The target is an MPN domain-containing protein from Chloroflexota.

Target sequence: MKRIRQSHIEEMIDHAKEHDPNECCGILAGTGEDITHLYRVKNSTPSPFRYVMDPKEQLEVMKNAEEKGLELICFYHSHPHTPAFPSDTDIRMAVESGWVDFGYALVSLEEKGKPTVNFFMIDSEGAVIPEDYAVV

Starting binder sequence: ITLEELQKLYATFKFLFSEMLAEQGPGGKLPPDQAKAAEENGQLLIDEAAKNPEMEEVKAKVEAFRAMALQ

Here is the predicted structure of the unmutated complex.
């Protein structure tokens, strides 16, 4: 079960609100299932309906995490207008980029006064598997 | 970073700029801001690949994509 700090949950929600009505994205890192670091990443295709994590910033995060002895645990992104569940486009990108058997956190602002955060795994066949998480 | 991680970054780079190029239609070119971003992102991948001889194939793929997309 992934463990994430309340402060990182709040940061993902704040990040999503700052970019509303466009999707935002970022990377959660740590050790094992313990998420201890959050990196905001630029969305190269600002849109209410999809995102593409900026390759330059993604590389910078990967190098920073390596320097700190961290693993990438999960990607996150926001849905300003849809539920906190991966879209067909999100699934296709996970498979095409090769980030499969990997964690995905979705932040929904569909109800602006009631943000929601859900975690999933997307496998190599594009199956979406809901994952429980603990706030620590 | 590992070769696998660099290959995944290349896949993201190619996906992003291929979709942007496709939006221009047949024979179209990337707008100046997107072309600049493709050049900058491509160069960072090339520079990272140059650190390790095992990554030469990724470097060549990035160079080929830039030549095709930014001509």
């Amino acid at each position: 079960m992934k463990r994430i700090r309340q402060s990182h949950i709040e940061e993902m929600i704040d990040h999503a609100k700052e970019h509303d009505p466009n999707e935002c994205c970022g990377i959660l890192a740590g050790t094992g299932e313990d998420i201890t670091h959050l990196y905001r990443v630029k969305n190269s295709t600002p849109s209410p309906f999809r995102y593409v994590m900026d390759p330059k910033e993604q590389l910078e995060v990967m190098k920073n995490a390596e320097e700190k002895g961290l693993e990438l645990i999960c990607f996150y992104h926001s849905h300003p207008h849809t539920p906190a569940f991966p879209s067909d486009t999100d699934i296709r990108m996970a498979v095409e980029s090769g980030w499969v058997d990997f964690g995905y956190a979705l932040v929904s602002l569909e109800e602006k006064g009631k943000p929601t955060v859900n975690f999933f795994m997307i496998d190599s066949e594009g199956a979406v598997i809901p994952e429980d998480y603990a706030v620590v | 970073i590992t070769l696998e991680e660099l290959q995944k970054l290349y896949a993201t780079f190619k996906f992003l700029f291929s979709e942007m190029l496709a939006e221009q239609g047949p024979g179209g070119k990337l707008p100046p801001d997107q072309a600049k971003a493709a050049e900058e992102n491509g160069q960072l991948l090339i520079d990272e690949a140059a650190k390790n001889p095992e990554m030469e194939e990724v470097k060549a793929k990035v160079e080929a994509f830039r030549a095709m997309a930014l001509q």

All structures and changes in binding described here were predicted by computation, and none was measured.

## Candidate 1: N41D

N41, in the binder's second helix, rested against target P55 and hydrogen-bonded to the backbone of target K56. N41D left computed binding about the same, so the starting design remained the parent sequence. The aspartate kept P55, but lost the hydrogen bond and brought its negative charge near target D54. Neither apparent drawback seems to have mattered much.

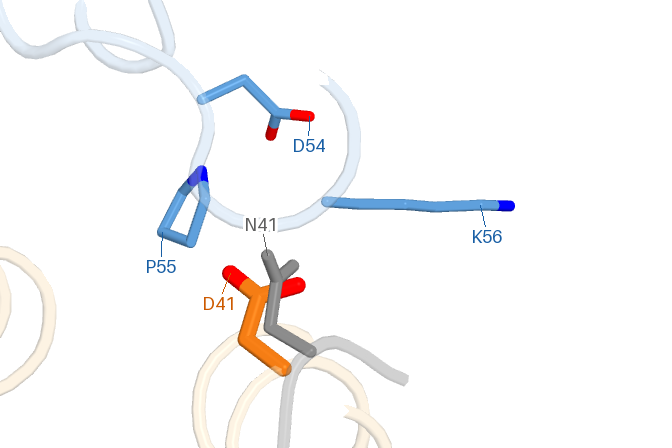
N41D beside target D54, P55 and K56, with the old side chain in gray, the new one in orange and target residues in blue. Here and below, any dashes link polar atoms that lie close in one sampled model; the text counts only contacts that most of the models share.

## Candidate 2: E5R

E5R reversed the charge of a residue in the binder's first helix that lay against target M62. Predicted binding hardly moved, and the mutation was not kept. The arginine still met M62 and also reached target L72. The methionine probably touches the hydrocarbon stem of either side chain, making the charge at the tip unimportant.

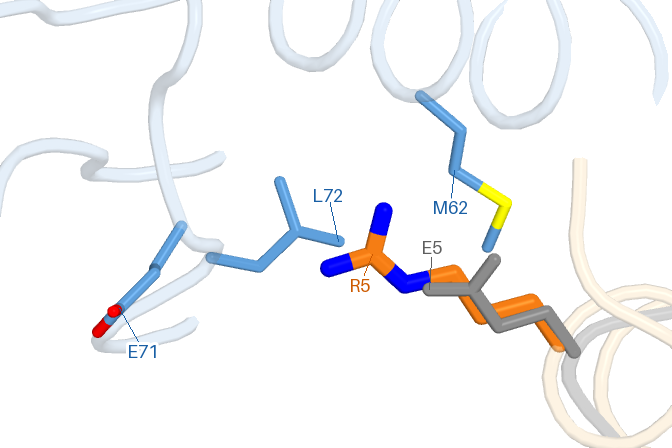
E5R with target M62, E71 and L72.

## Candidate 3: L16F

Binder L16, further along the first helix, touched target S44, V52 and P55. Enlarging it with L16F made no real difference to computed binding, and leucine stayed. The ring kept V52 and traded the other partners for target M93, while binder L44 picked up target L59. The gains and losses may simply have balanced.

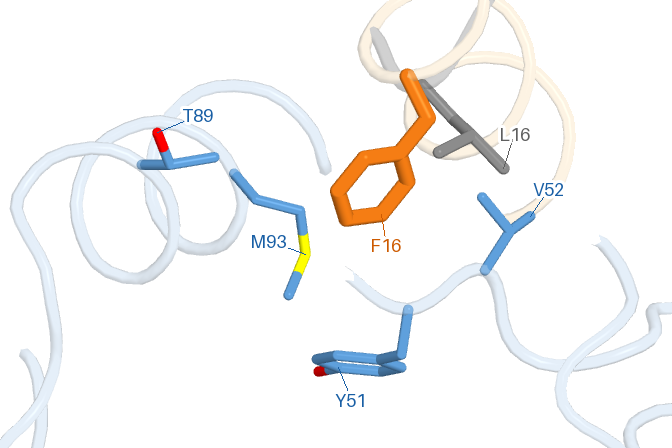
L16F, with the old binder laid onto the new pose, near target Y51, V52, T89 and M93.

## Candidate 4: L9M

In the binder's first helix, L9 sat against Q58, L59 and M62 on a target helix. L9M was predicted to boost binding greatly, and this candidate became the parent sequence.

The methionine kept Q58 and L59 but touched target P55 in place of M62. Methionine is about as large as leucine, but longer, unbranched and more flexible, so it probably settled better into this largely nonpolar surface.

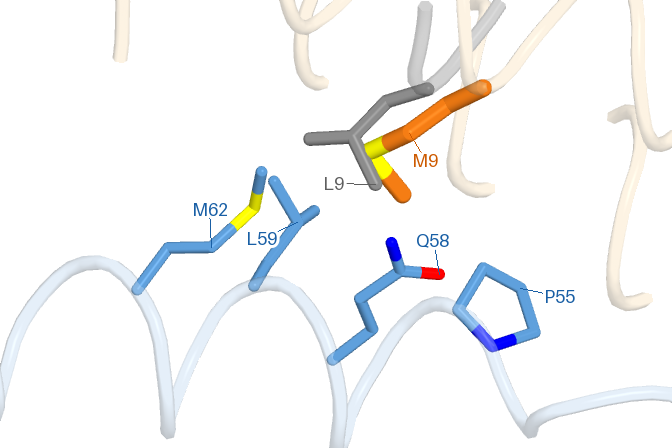
L9M against target P55, Q58, L59 and M62.

## Candidate 5: M9A

M9A cut that methionine, with its contacts to target P55, Q58 and L59, back to a methyl group. Computed binding went down sharply, and M9 was retained.

The alanine touched only target M62, and the binder shifted. Binder T12 now met target P55 and hydrogen-bonded to Q58, while binder I1 exchanged target L59 for a backbone hydrogen bond with E66. Binder E5 and F15 lost target M62 and R92, respectively. A long side chain at position 9 appears to both fill space and seat the helix.

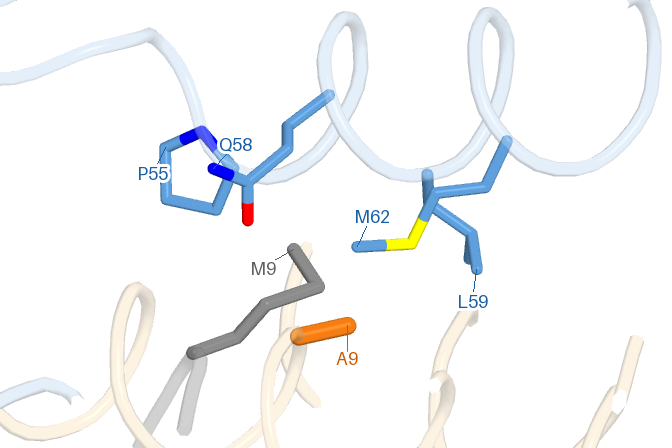
M9A with target P55, Q58, L59 and M62.

## Candidate 6: F13Y, L16N and R66K

This candidate combined F13Y and L16N in the binder's first helix with R66K in its third. In the parent sequence, L16 touched target V52 and M93, whereas F13 and R66 had no consistent partner on the target. Computed binding went up, and all three mutations were carried forward.

N16 kept only V52, Y13 and K66 made no lasting target contact, and binder K51 no longer sat near the like charge of target K63. Relief of that repulsion may have helped, but the gain cannot be assigned to any one mutation.

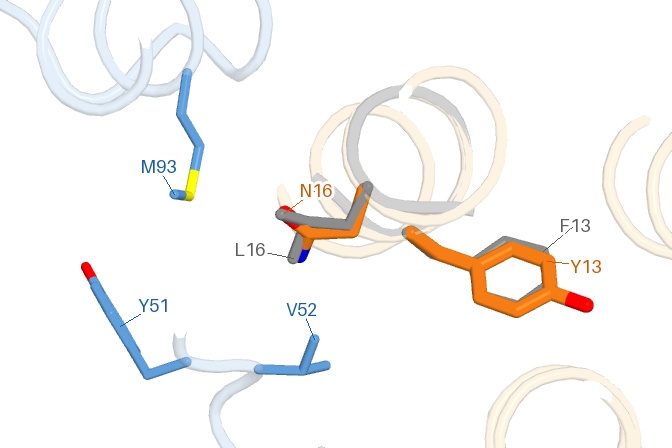
L16N and F13Y with target Y51, V52 and M93.

## Candidate 7: F15H

Binder F15 lay across T89, R92, M93 and E96 on another target helix. F15H was predicted to diminish binding and was dropped. The histidine lost T89 but kept the rest. Its more polar ring was probably a poorer match for M93 and the hydrocarbon stems of R92 and E96, and more costly to remove from water.

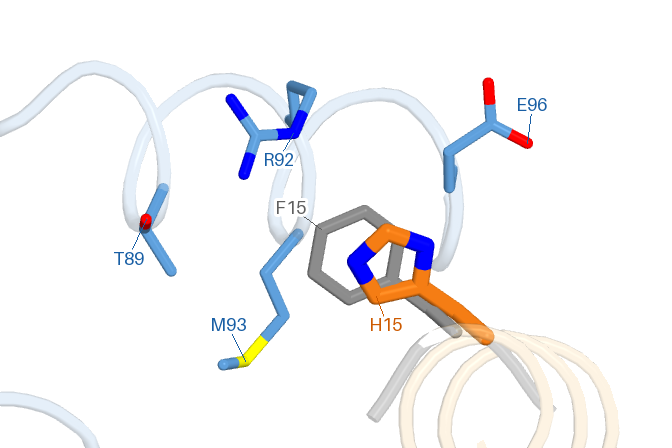
F15H against target T89, R92, M93 and E96.

## Candidate 8: E5F, K8T and E23Y

E5F, K8T and E23Y replaced charged residues along the binder's first helix. E5 had touched target M62, K8 had lain along target G98 and W99, and E23 had formed a salt bridge with target R50. Together they lowered computed binding, and none was kept.

F5 spread over target Q58, L59, M62 and W99, but T8 held only W99 and Y23 found no stable partner. Binder K51 also returned to the vicinity of target K63. The lost salt bridge and reduced loop contact may have outweighed the added nonpolar contact.

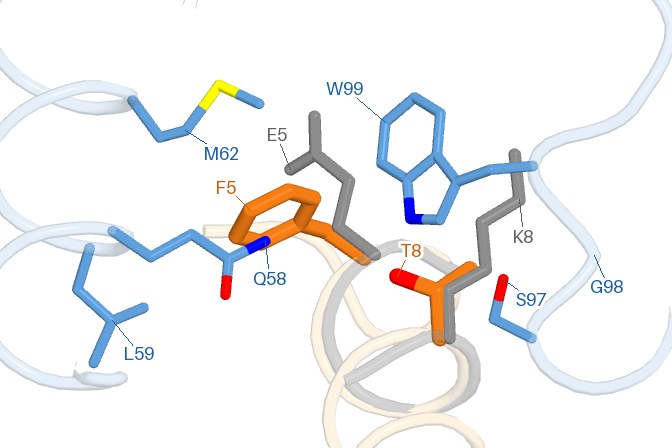
E5F and K8T with target Q58, L59, M62, S97, G98 and W99.

## Candidate 9: K8T, E19M and E48D

Here K8T came with E19M and E48D. In the parent sequence, K8 touched target G98 and W99, E19 formed a salt bridge with target R92, and E48 leaned on target L59. Computed binding fell steeply, and the set was discarded.

The binder could not be placed reliably on the target, so there were no new contacts to interpret. Removing a salt bridge while shortening two interface side chains could account for the fall, though their separate effects are unknown.

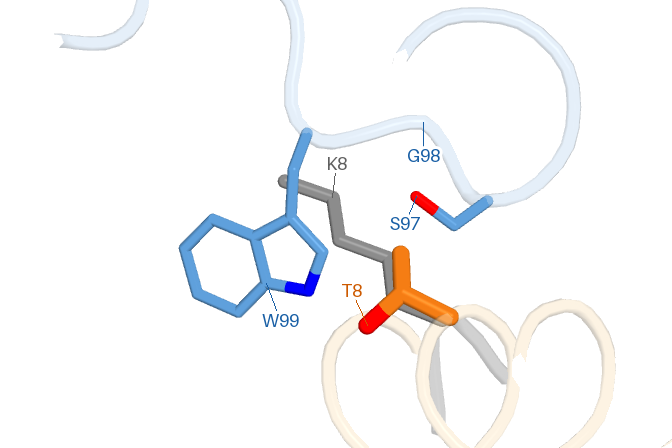
K8T near target S97, G98 and W99.

## Candidate 10: F15Y

F15Y added a hydroxyl to the binder ring that covered target T89, R92, M93 and E96. Predicted binding went down, so phenylalanine stayed. The tyrosine hydrogen-bonded to R92 and still touched M93 and E96, but lost T89, and binder K51 came close to target K63. As with histidine, added polarity seemed to suit this patch poorly, even with a hydrogen bond in return.

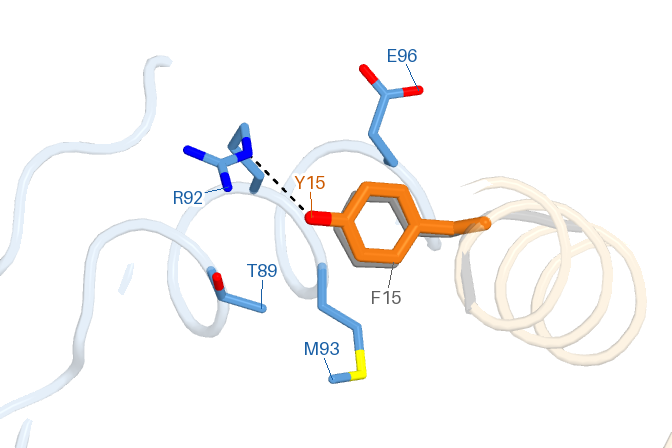
F15Y against target T89, R92, M93 and E96.

## Candidate 11: E5N

E5N put a shorter, neutral side chain where the binder's glutamate met target M62. Computed binding was essentially unchanged, as was the choice of parent sequence. The asparagine still reached M62, which supports the idea that this contact needs no particular charge.

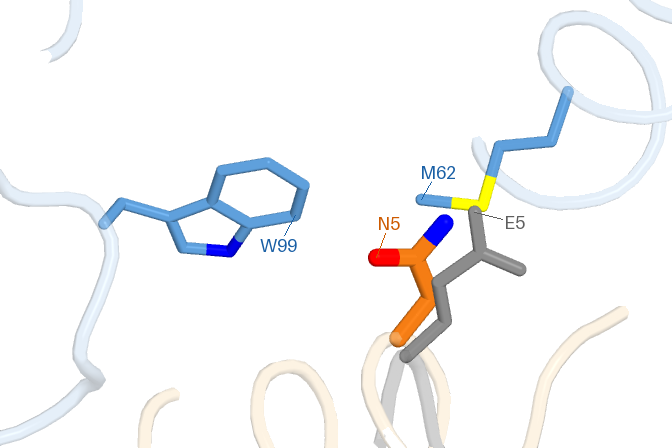
E5N beside target M62 and W99.

## Candidate 12: F17Y, M20I and L45H

F17Y, M20I and L45H were made together. Binder M20 had rested on target T45 and R50, while F17 only grazed T45 and L45 lightly brushed target P55. The combination was predicted to diminish binding greatly and was not taken further.

I20 lost T45 and scarcely reached R50, Y17 had no persistent contact, and H45 remained marginal at P55. Binder M9 also lost P55, although binder I1 gained target K63 and a backbone hydrogen bond with E66, and binder E48 formed a salt bridge with K63. Poorer contact at positions 20 and 9 is a plausible cause, but no mutation was tested alone.

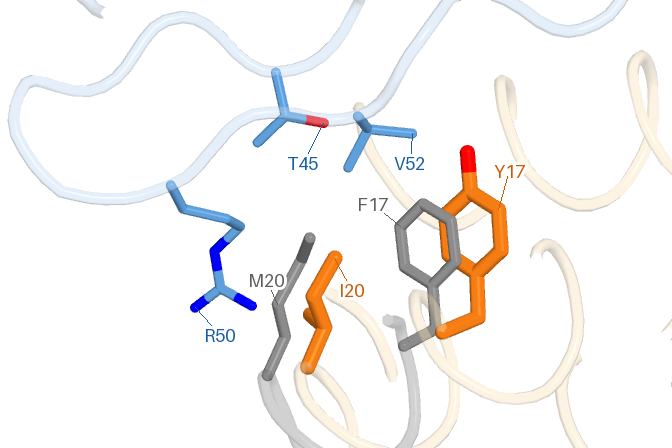
M20I and F17Y with target T45, R50 and V52.

## Candidate 13: E5Q

E5Q removed the charge from the binder's glutamate next to target M62 while preserving its length. There was no appreciable change in computed binding, and E5 remained. The glutamine only skimmed M62. Target K63 gained a salt bridge with binder E48 but also had binder K51 nearby, effects that may have offset each other.

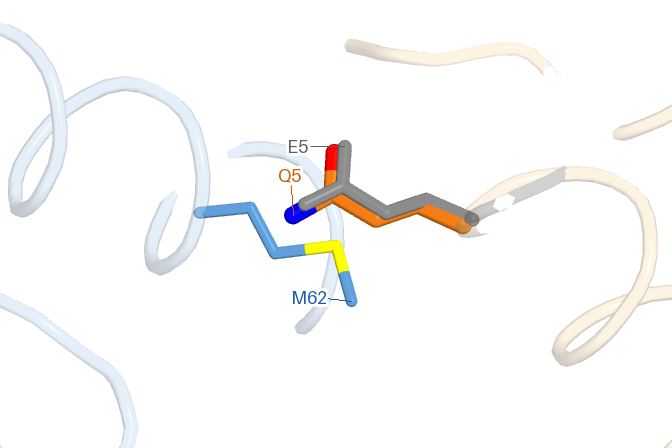
E5Q beside target M62.

## Candidate 14: F15M

F15M exchanged the binder's ring on target T89, R92, M93 and E96 for a flexible nonpolar chain. Computed binding held about level, and the parent sequence kept F15.

The methionine touched only M93 and E96. Target R50 gained a hydrogen bond with binder N16 and a salt bridge with binder E19, and binder I1 made a backbone hydrogen bond with target E66. Meanwhile, binder M20 lost target T45 and R50, and binder M9 lost target Q58. Since methionine was tolerated where histidine and tyrosine were not, nonpolar character may matter more than a ring, although the rearranged contacts could also have compensated.

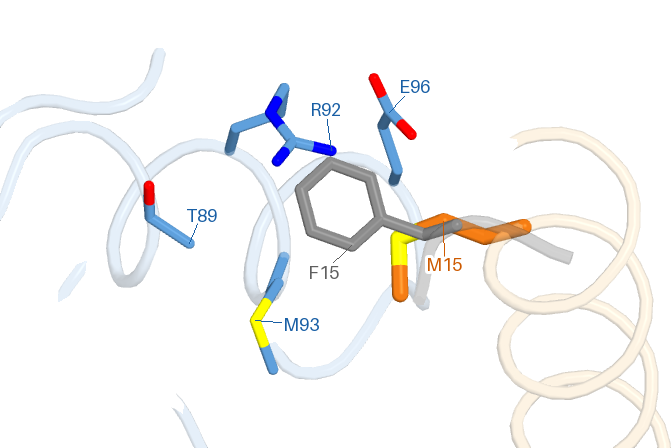
F15M with target T89, R92, M93 and E96.

## Candidate 15: F15N, E23W and E48V

F15N, E23W and E48V altered, respectively, the binder's contact with target T89, R92, M93 and E96, its salt bridge to target R50, and a contact with target L59. Computed binding went down, and the mutations were left behind.

N15 just reached E96 and W23 had no regular partner, while V48 kept L59. Binder K8 gained target S97 and binder E19 paired with R50, but binder I1 lost L59 and binder M20 lost target T45 and R50. A polar residue at position 15 would fit the earlier pattern, though the other mutations may share responsibility.

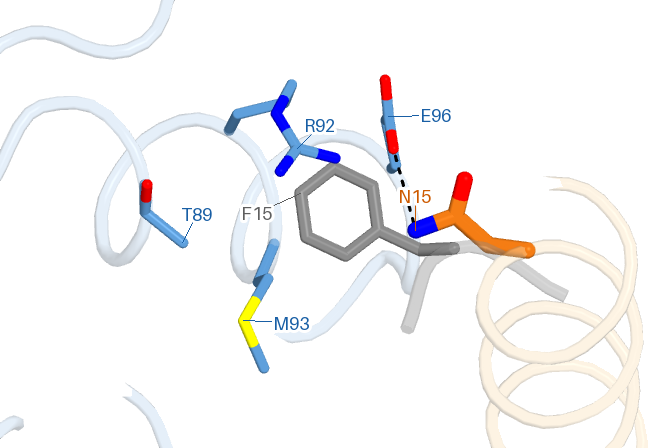
F15N with target T89, R92, M93 and E96.

## Candidate 16: L44T

L44, in the binder's second helix, lay against target P55 and K56. With L44T, computed binding went up, and the mutation was kept. The threonine touched the same residues, so the contacts do not explain the gain. A smaller, partly polar side chain may sit more comfortably beside the charged K56.

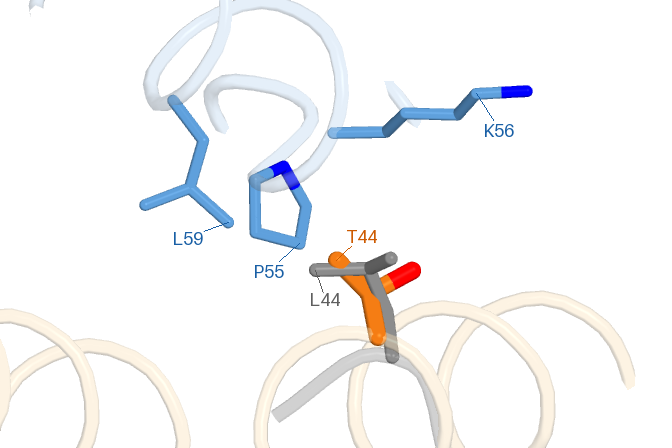
L44T with target P55, K56 and L59.

## The resulting binder

Candidate 16 was the best overall. It carried L9M, F13Y, L16N, L44T and R66K, and its predicted binding was far better than that of the starting design, with a confidently modelled interface.

Final binder sequence: ITLEELQKMYATYKFNFSEMLAEQGPGGKLPPDQAKAAEENGQTLIDEAAKNPEMEEVKAKVEAFKAMALQ

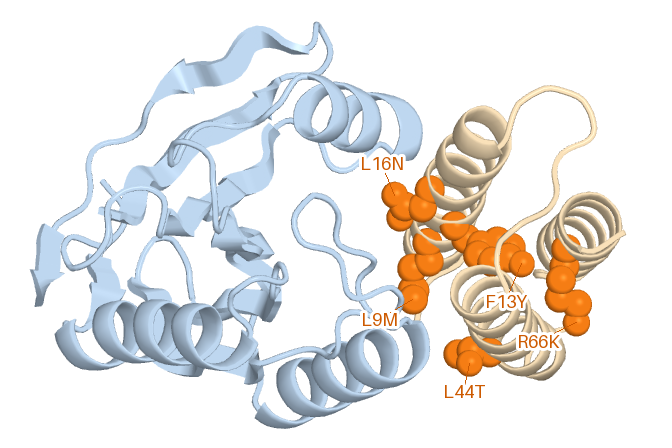
The whole final complex, with the target in pale blue, the binder in pale orange and side chains that differ from the start as orange spheres.

## What the target wants from a binder

The predictions favor nonpolar anchors at binder positions 9 and 15. Against target P55, Q58 and L59, position 9 did far better as methionine than as leucine or alanine. Around target M93, position 15 suited phenylalanine or methionine, and the more polar histidine and tyrosine are best avoided. On the second helix, threonine was preferred to leucine at position 44, beside target P55 and K56.

The favored design also kept binder K8 along target S97, G98 and W99, binder M20 on target T45 and R50, and binder E48 on target L59, with binder E19 and E23 paired to target R92 and R50. Every combination that replaced any of these lowered computed binding, so the predictions argue for keeping these long side chains, although none was tested alone. Likewise, binder Y13, N16 and K66 are supported only as a group. Binder position 5 was permissive, with glutamate, arginine, asparagine and glutamine all giving similar predicted binding.